# Mutating a nanobody against ribosomal protein bS20

The target is the bacterial small ribosomal subunit protein bS20: MANHKNALKKIRQDKKRNERNKSVRTRYRNLIKAVRVAVDGGDSAQAKEALKAAAPYLQRAASKGVIHANKAARHISRLTKQVEAMEG

The starting nanobody, numbered sequentially along its chain, is: EVQLVESGGGVVQPGGSLRLSCAASGFTFSTYVMSWVRQAPGKGPEWVSSITRSGTLTLYADSVKGRFTISRDNSKNTLYLQMNSLRPEDTALYYCAKESKSGGGFDYSSQGTLVTVSS

Modelled complex:
Amino acid sequence: MANHKNALKKIRQDKKRNERNKSVRTRYRNLIKAVRVAVDGGDSAQAKEALKAAAPYLQRAASKGVIHANKAARHISRLTKQVEAMEG
Amino acid sequence: EVQLVESGGGVVQPGGSLRLSCAASGFTFSTYVMSWVRQAPGKGPEWVSSITRSGTLTLYADSVKGRFTISRDNSKNTLYLQMNSLRPEDTALYYCAKESKSGGGFDYSSQGTLVTVSS
């Protein structure tokens, strides 16, 4: 009885955490895509604005453990280089 | 050999300011995006700020926006972080980081410079 109740509570907590993490992953992937779409479209102003939104969100996702910190830093650096390349 | 040497850390009171420097050698500094990363005791690394090769675009984590200013002087191969209005949660080892040549990962200094913000 006690083990059954504990197992049900853990299953519910795991499901709620997984749904939050999926939402955070979807959001940061969409933010990365918005930068890439603006870069591909040649819209430098939009690419800069999209990157200013994406970079801090990637850091927040890393602080939540949804993405590894080194992967978040790599995305930020790579996207920054892509946006800068539009200026020259 | 790529070298990144941080300096300017120290102990300050809350509300104080520090300016970190990172002297770069062994690579063409002006052709790389540069970043600051920090690691607080018992925590993983946290991206703080990045700056483009020319310095025309700067990016900040929400936790430091408005308080920290990243800059670079390509003629001196030096990266800077001006830290104002420091808070205890800014206490960390601060590293400068170069984007890897191969396009994956970062080259970090192993030493960093320690910033301690305490009463």

All structures and changes in binding described here come from computation, not experiment.

## L57W

The L57W variant's affinity for the target is estimated to be far lower than that of the parent sequence, here the starting nanobody. L57, in the binder's CDR2 loop, only grazes target K48, L51, K52 and V83. With tryptophan there, no reliable complex emerges, perhaps because the indole ring needs more room than this loose contact offers.

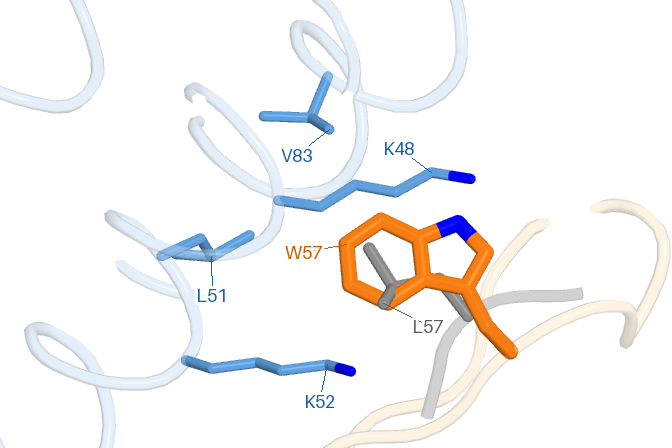
L57W beside target K48, L51, K52 and V83, with the old side chain gray, the new one orange and target residues blue. Dashes in these pictures mark polar contacts in a single prediction; the text goes by what most predictions agree on, which may be fewer bonds.

## L59W

In silico, L59W should lower affinity sharply. Binder L59, on the strand leaving CDR2, rests against target L51, K52 and T80. The candidate cannot be placed with confidence, suggesting that leucine suits this patch in size as well as hydrophobicity.

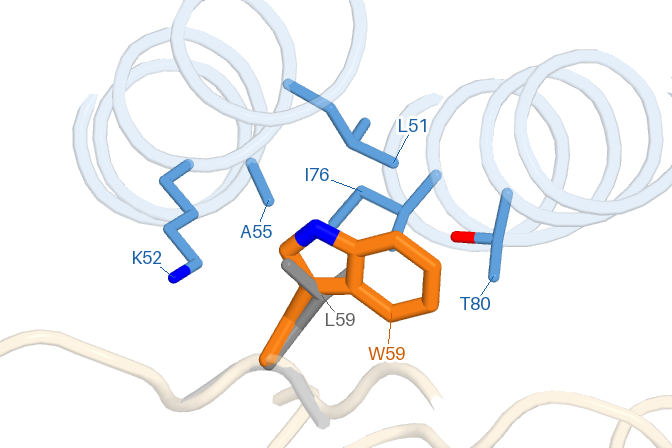
L59W laid onto the parent's pose, near target L51, K52 and T80.

## T52Y and F106W

Carrying T52Y and F106W, the binder is expected to attach far less firmly. In the parent sequence, T52 of CDR2 lies against target E84, and F106 of CDR3 against target A73 and S77. Both mutations add bulk at existing contacts, but no dependable structure results, and either could be responsible.

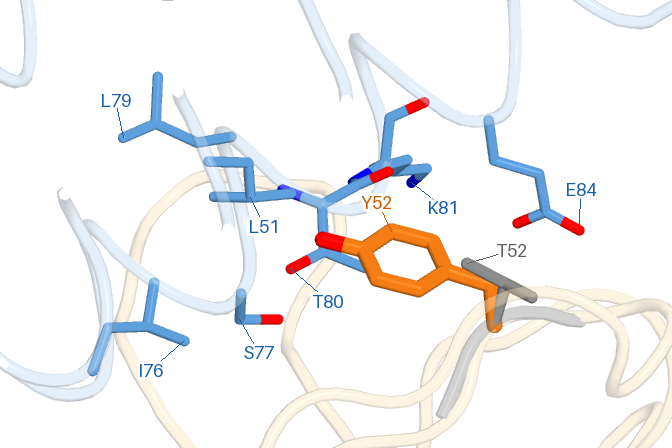
T52Y laid onto the parent's pose, near target T80, K81 and E84.

## S54I

Our model suggests that S54I severely hinders recognition of the target. S54 in CDR2 makes a backbone hydrogen bond to target E84, whereas the candidate has no well-defined binding mode. Isoleucine offers the same backbone groups, so its branched, nonpolar side chain may be disturbing the turn that positions them.

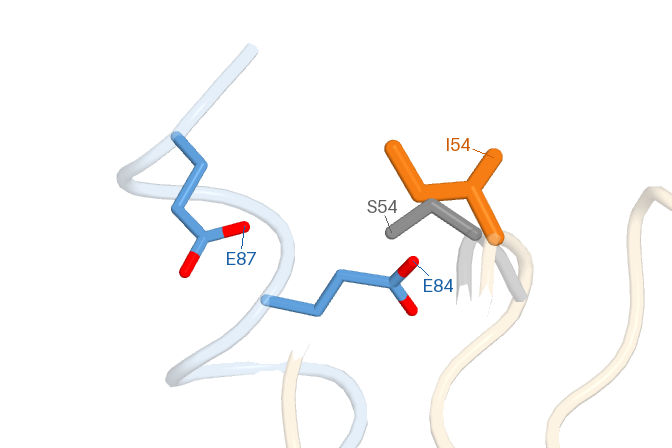
S54I laid onto the parent's pose, beside target E84 and E87.

## V33Q

If V33Q is applied to the binder, binding is predicted to fall steeply. V33 in CDR1 sits against target T80 and K81, and glutamine leaves the complex uncertain. A polar amide is probably a poor partner for the threonine methyl group and the hydrocarbon stem of the lysine.

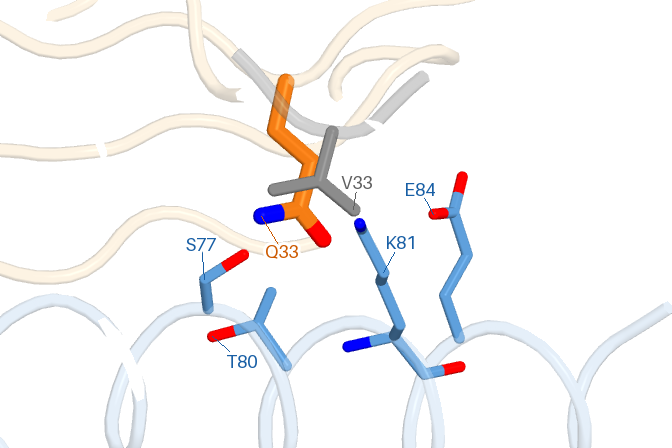
V33Q with target S77, T80, K81 and E84.

## R53K

The R53K variant's affinity is estimated to be close to that of the parent sequence. Lysine at this CDR2 position keeps arginine's packing and backbone hydrogen bond with target E84, but not its salt bridge. Binder S54 also loses its bond to that glutamate. In possible compensation, binder L57 settles against target K48 and K52, and binder G103 gains a backbone hydrogen bond to target R78. The mutation is not carried forward.

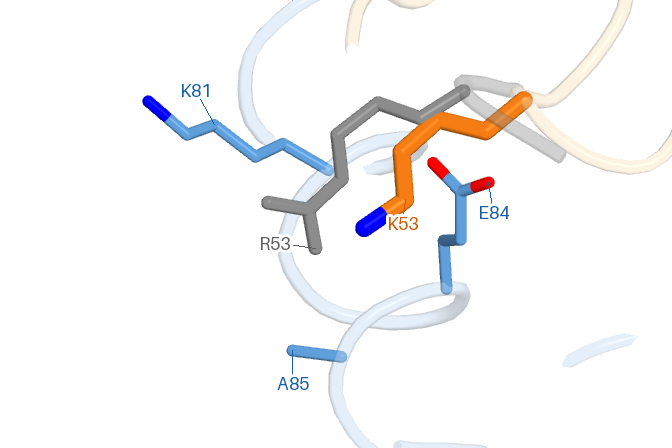
R53K with target K81, E84 and A85.

## S50P and E99N

In silico, S50P with E99N should greatly lower affinity. Binder S50, just ahead of the CDR2 loop, brushes target I76, while E99 in CDR3 contacts target S77 and forms a salt bridge with target K81. The candidate yields no trustworthy pose. Proline may distort the strand and asparagine removes the charge, but their effects cannot be separated.

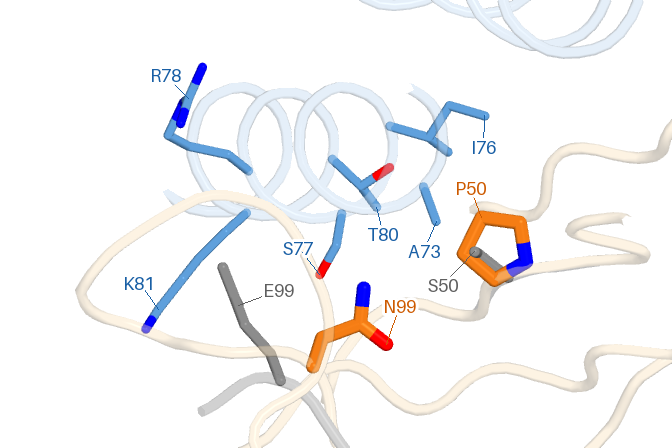
S50P and E99N laid onto the parent's pose, near target I76, S77 and K81.

## L57Q and G103Q

With L57Q and G103Q, the binder is expected to hold the target much less firmly. Binder L57 skims the patch around target L51, and G103 in CDR3 only just reaches target R74. These light contacts do little to explain why the candidate finds no convincing placement.

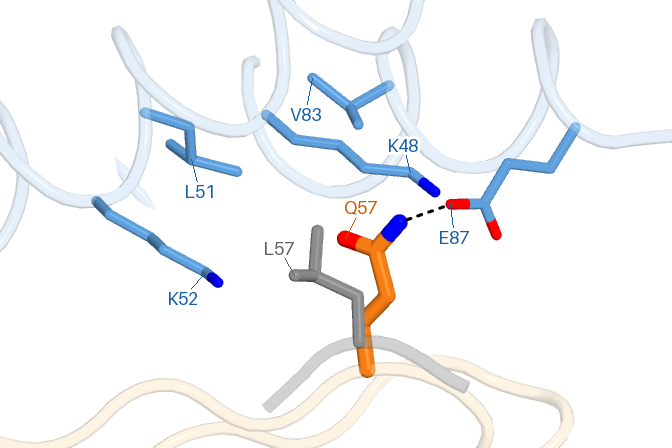
L57Q with target K48, L51, K52 and V83.

## V33I

Our model suggests that V33I greatly enhances recognition of the target. Like valine, isoleucine lies against target T80 and K81, and elsewhere binder G103 gains a backbone hydrogen bond to target R78. That bond also appears with R53K, without net benefit, so it is unlikely to be the whole explanation. More plausibly, the extra carbon fills space while preserving the nonpolar, β-branched character that glutamine lacks. This candidate becomes the parent sequence.

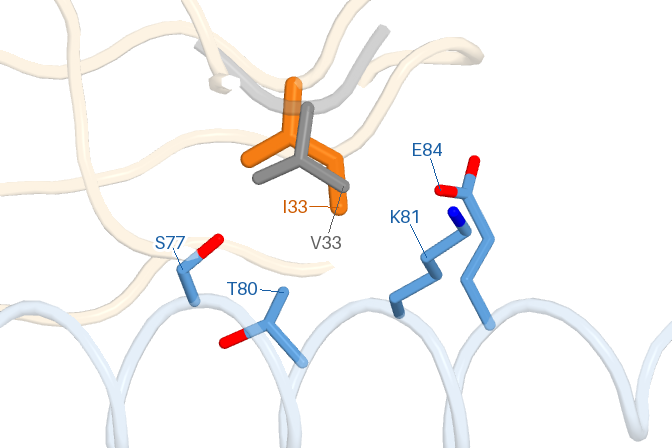
V33I with target S77, T80, K81 and E84.

## G105T and F106P

If G105T and F106P are applied to the new parent sequence, predicted binding goes down. In CDR3, the backbone hydrogen bond from G105 to target S77 gives way to a glancing contact between threonine and target R74. Proline makes no lasting contact where F106 meets target A73 and S77, and binder E99 loses its salt bridge to target K81. Both mutations restrict the backbone, so either may reshape the loop.

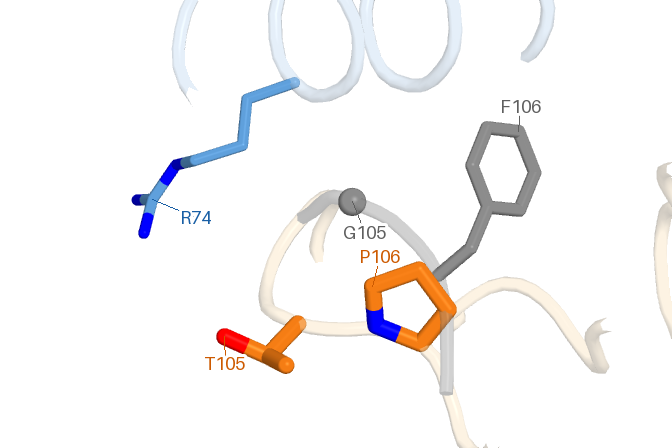
G105T and F106P near target R74, with the parent laid onto the new pose.

## R53E and K101E

The affinity of the variant with R53E and K101E is estimated to be far below that of the parent sequence. Binder R53 forms a salt bridge with target E84, whereas K101 in CDR3 scarcely meets target K81. No reliable complex is obtained. Repulsion between the new E53 and target E84 is a reasonable suspicion, though neither mutation is tested alone.

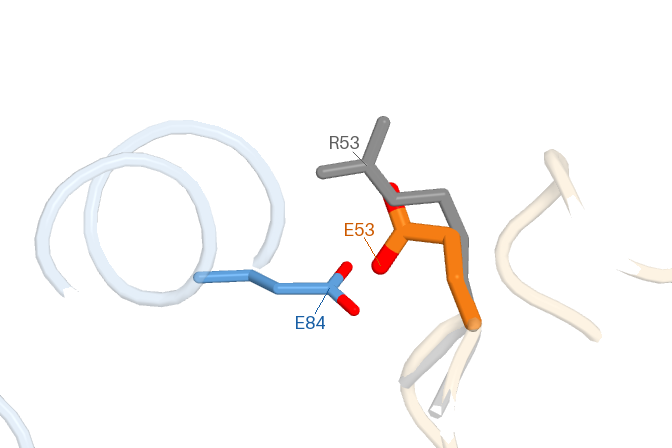
R53E laid onto the parent's pose, beside target E84.

## E99Q

In silico, E99Q should leave affinity about unchanged. The binder gives up its salt bridge to target K81, and the neutral amide instead hydrogen-bonds to the backbone and side chain of target S77. The exchange appears roughly even, and the parent sequence keeps E99.

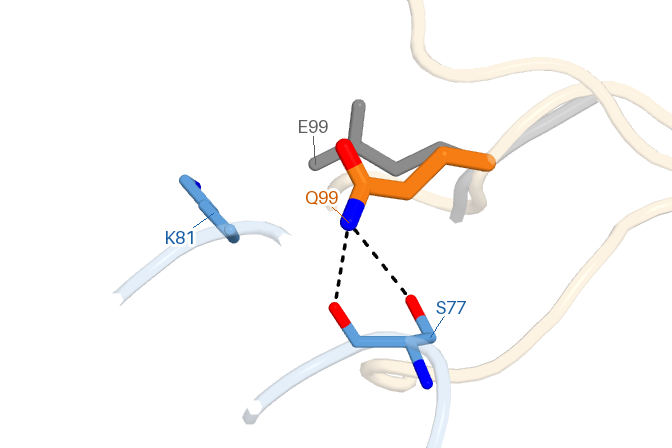
E99Q with target S77 and K81.

## E99Q and G104D

Carrying E99Q and G104D, the binder is predicted to attach more firmly. Q99 again trades the salt bridge with target K81 for hydrogen bonds to target S77. Where G104 in CDR3 merely grazes the target, aspartate lies against target R74 and forms a salt bridge with target R78. Binder G103 shifts its backbone bond from target R78 to S77, and binder F106 loses its packing against target A73.

Since E99Q alone changes little, the gain points to G104D, whose negative charge complements the arginines. Whether it needs Q99 alongside it is untested. Both mutations enter the parent sequence.

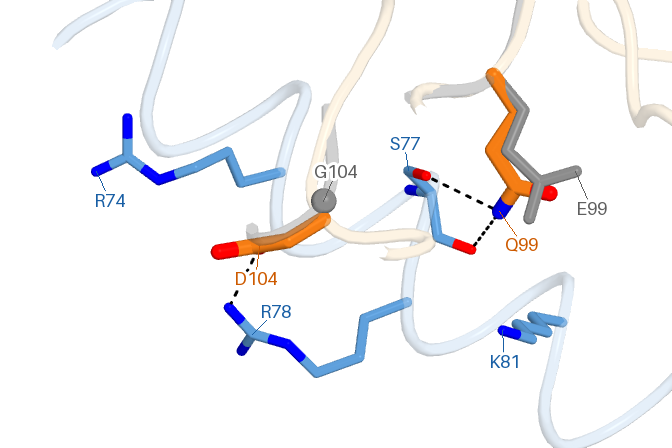
E99Q and G104D with target R74, S77, R78 and K81.

## Q99Y

Our model suggests that Q99Y strongly hinders recognition. Tyrosine keeps a hydrogen bond to the backbone of target S77 and leans on that residue, but loses the bond to its side chain. Binder G103 and G105 also lose their backbone bonds to this serine, as though the ring displaces the neighboring loop.

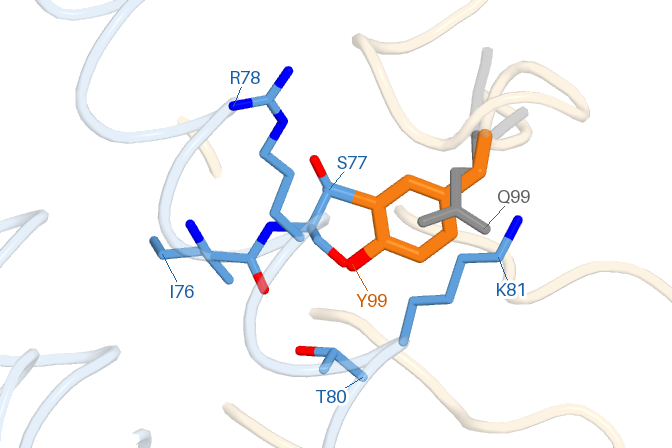
Q99Y with target I76, S77, R78, T80 and K81.

## G105S

If G105S is introduced, binding is expected to decline. The binder's glycine makes a backbone hydrogen bond to target S77, which the replacement only brushes. A new backbone bond from binder S102 to target K81 apparently does not compensate. Threonine at position 105 also lacks the bond to target S77, suggesting that the geometry depends on glycine.

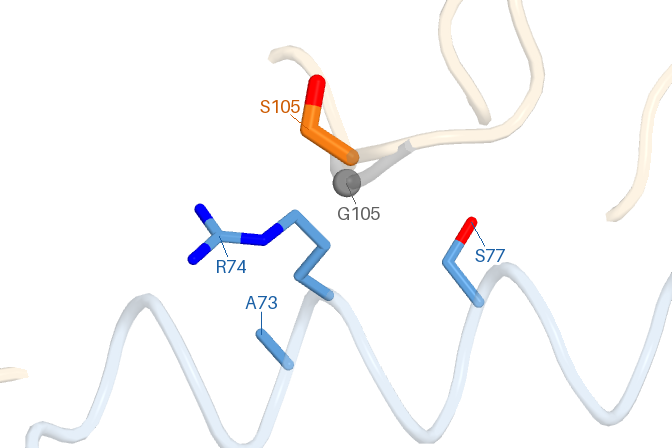
G105S with target A73, R74 and S77.

## I33K and Y108F

The variant with I33K and Y108F has a far lower estimated affinity than the parent sequence. In the current parent, I33 nestles against target T80, K81 and E84, while Y108, at the end of CDR3, lightly touches target N70 and A73. The candidate's placement is uncertain. A positive charge beside target K81 seems the likelier problem, but loss of the tyrosine hydroxyl may contribute.

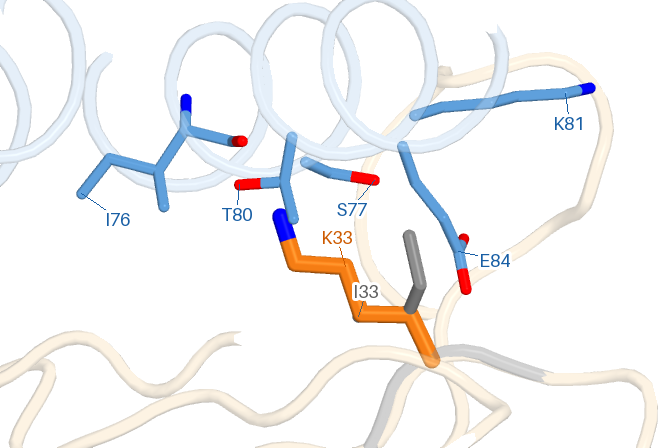
I33K laid onto the parent's pose, near target T80, K81 and E84.

## G103L

In silico, G103L should reduce affinity by a wide margin. The backbone hydrogen bond from binder G103 to target S77 disappears, leaving leucine in faint contact with target R74. The loop probably needs glycine's small size or flexibility to approach the helix.

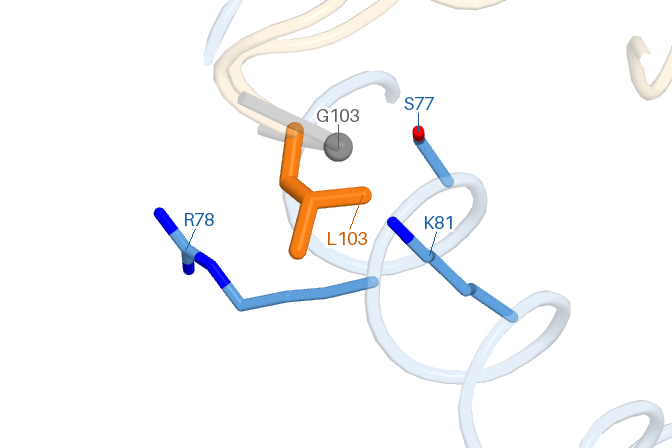
G103L with target S77, R78 and K81.

## G103W and D104W

Bearing G103W and D104W, the binder is expected to attach far less firmly. The mutations replace a glycine bonded to target S77 and an aspartate that engages target R74 and R78, and no credible pose remains. Crowding, loss of charge or both could account for this.

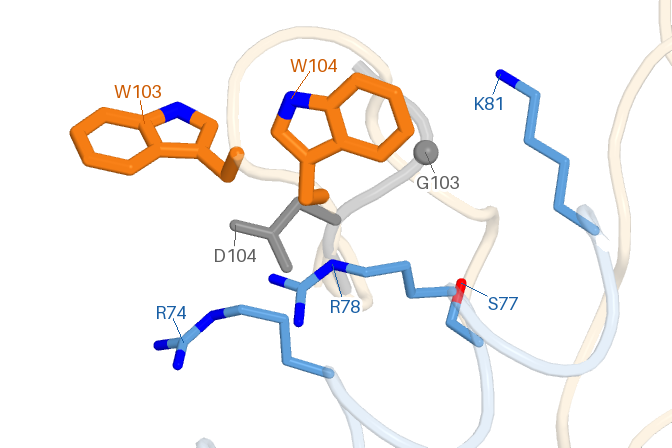
G103W and D104W with target R74, S77, R78 and K81.

## The resulting design

The best design carries V33I, E99Q and G104D. Its interface is modelled with confidence, and its predicted binding is far better than that of the starting nanobody.

Its sequence is: EVQLVESGGGVVQPGGSLRLSCAASGFTFSTYIMSWVRQAPGKGPEWVSSITRSGTLTLYADSVKGRFTISRDNSKNTLYLQMNSLRPEDTALYYCAKQSKSGDGFDYSSQGTLVTVSS

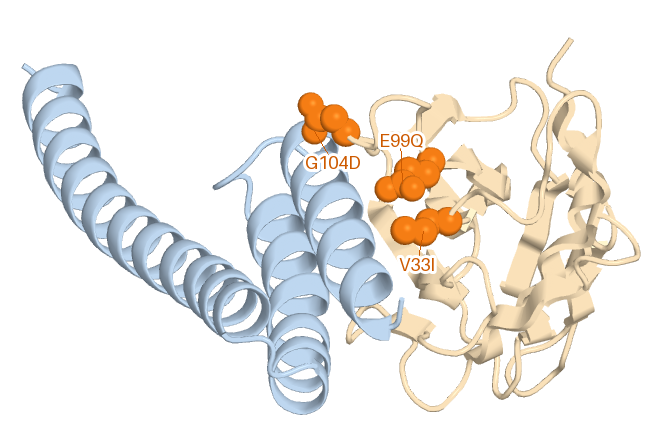
The final complex, with the target pale blue, the binder pale orange and the side chains of I33, Q99 and D104 as orange spheres.

## What bS20 asks of a binder

On this helical surface, the predictions favor closely fitted nonpolar side chains: isoleucine at binder position 33 against target T80, K81 and E84, and leucines at 57 and 59 against the patch around target K48, L51 and K52. Around target S77 they favor hydrogen bonding, supplied by glutamine at binder position 99 and the backbones of glycines 103 and 105, with F106 packed alongside.

The preferred charges follow the local surface. Aspartate at binder position 104 suits target R74 and R78, while arginine or lysine at 53 suits target E84. Binder W47 against target A55, Q59 and I76, binder E46 against target Q59, binder D62 paired with target R60 and binder T56 bonded to target E87 also form part of the modelled interface, although none is varied.

The predictions argue against polar or charged residues at binder position 33, tryptophan at 57 or 59, a bulky nonpolar residue at 54, tyrosine at 99 and replacement of glycine at 103 or 105. Larger aromatic residues at 52 and 106 and an acid at 53 are also suspect, though the evidence comes only from paired mutations.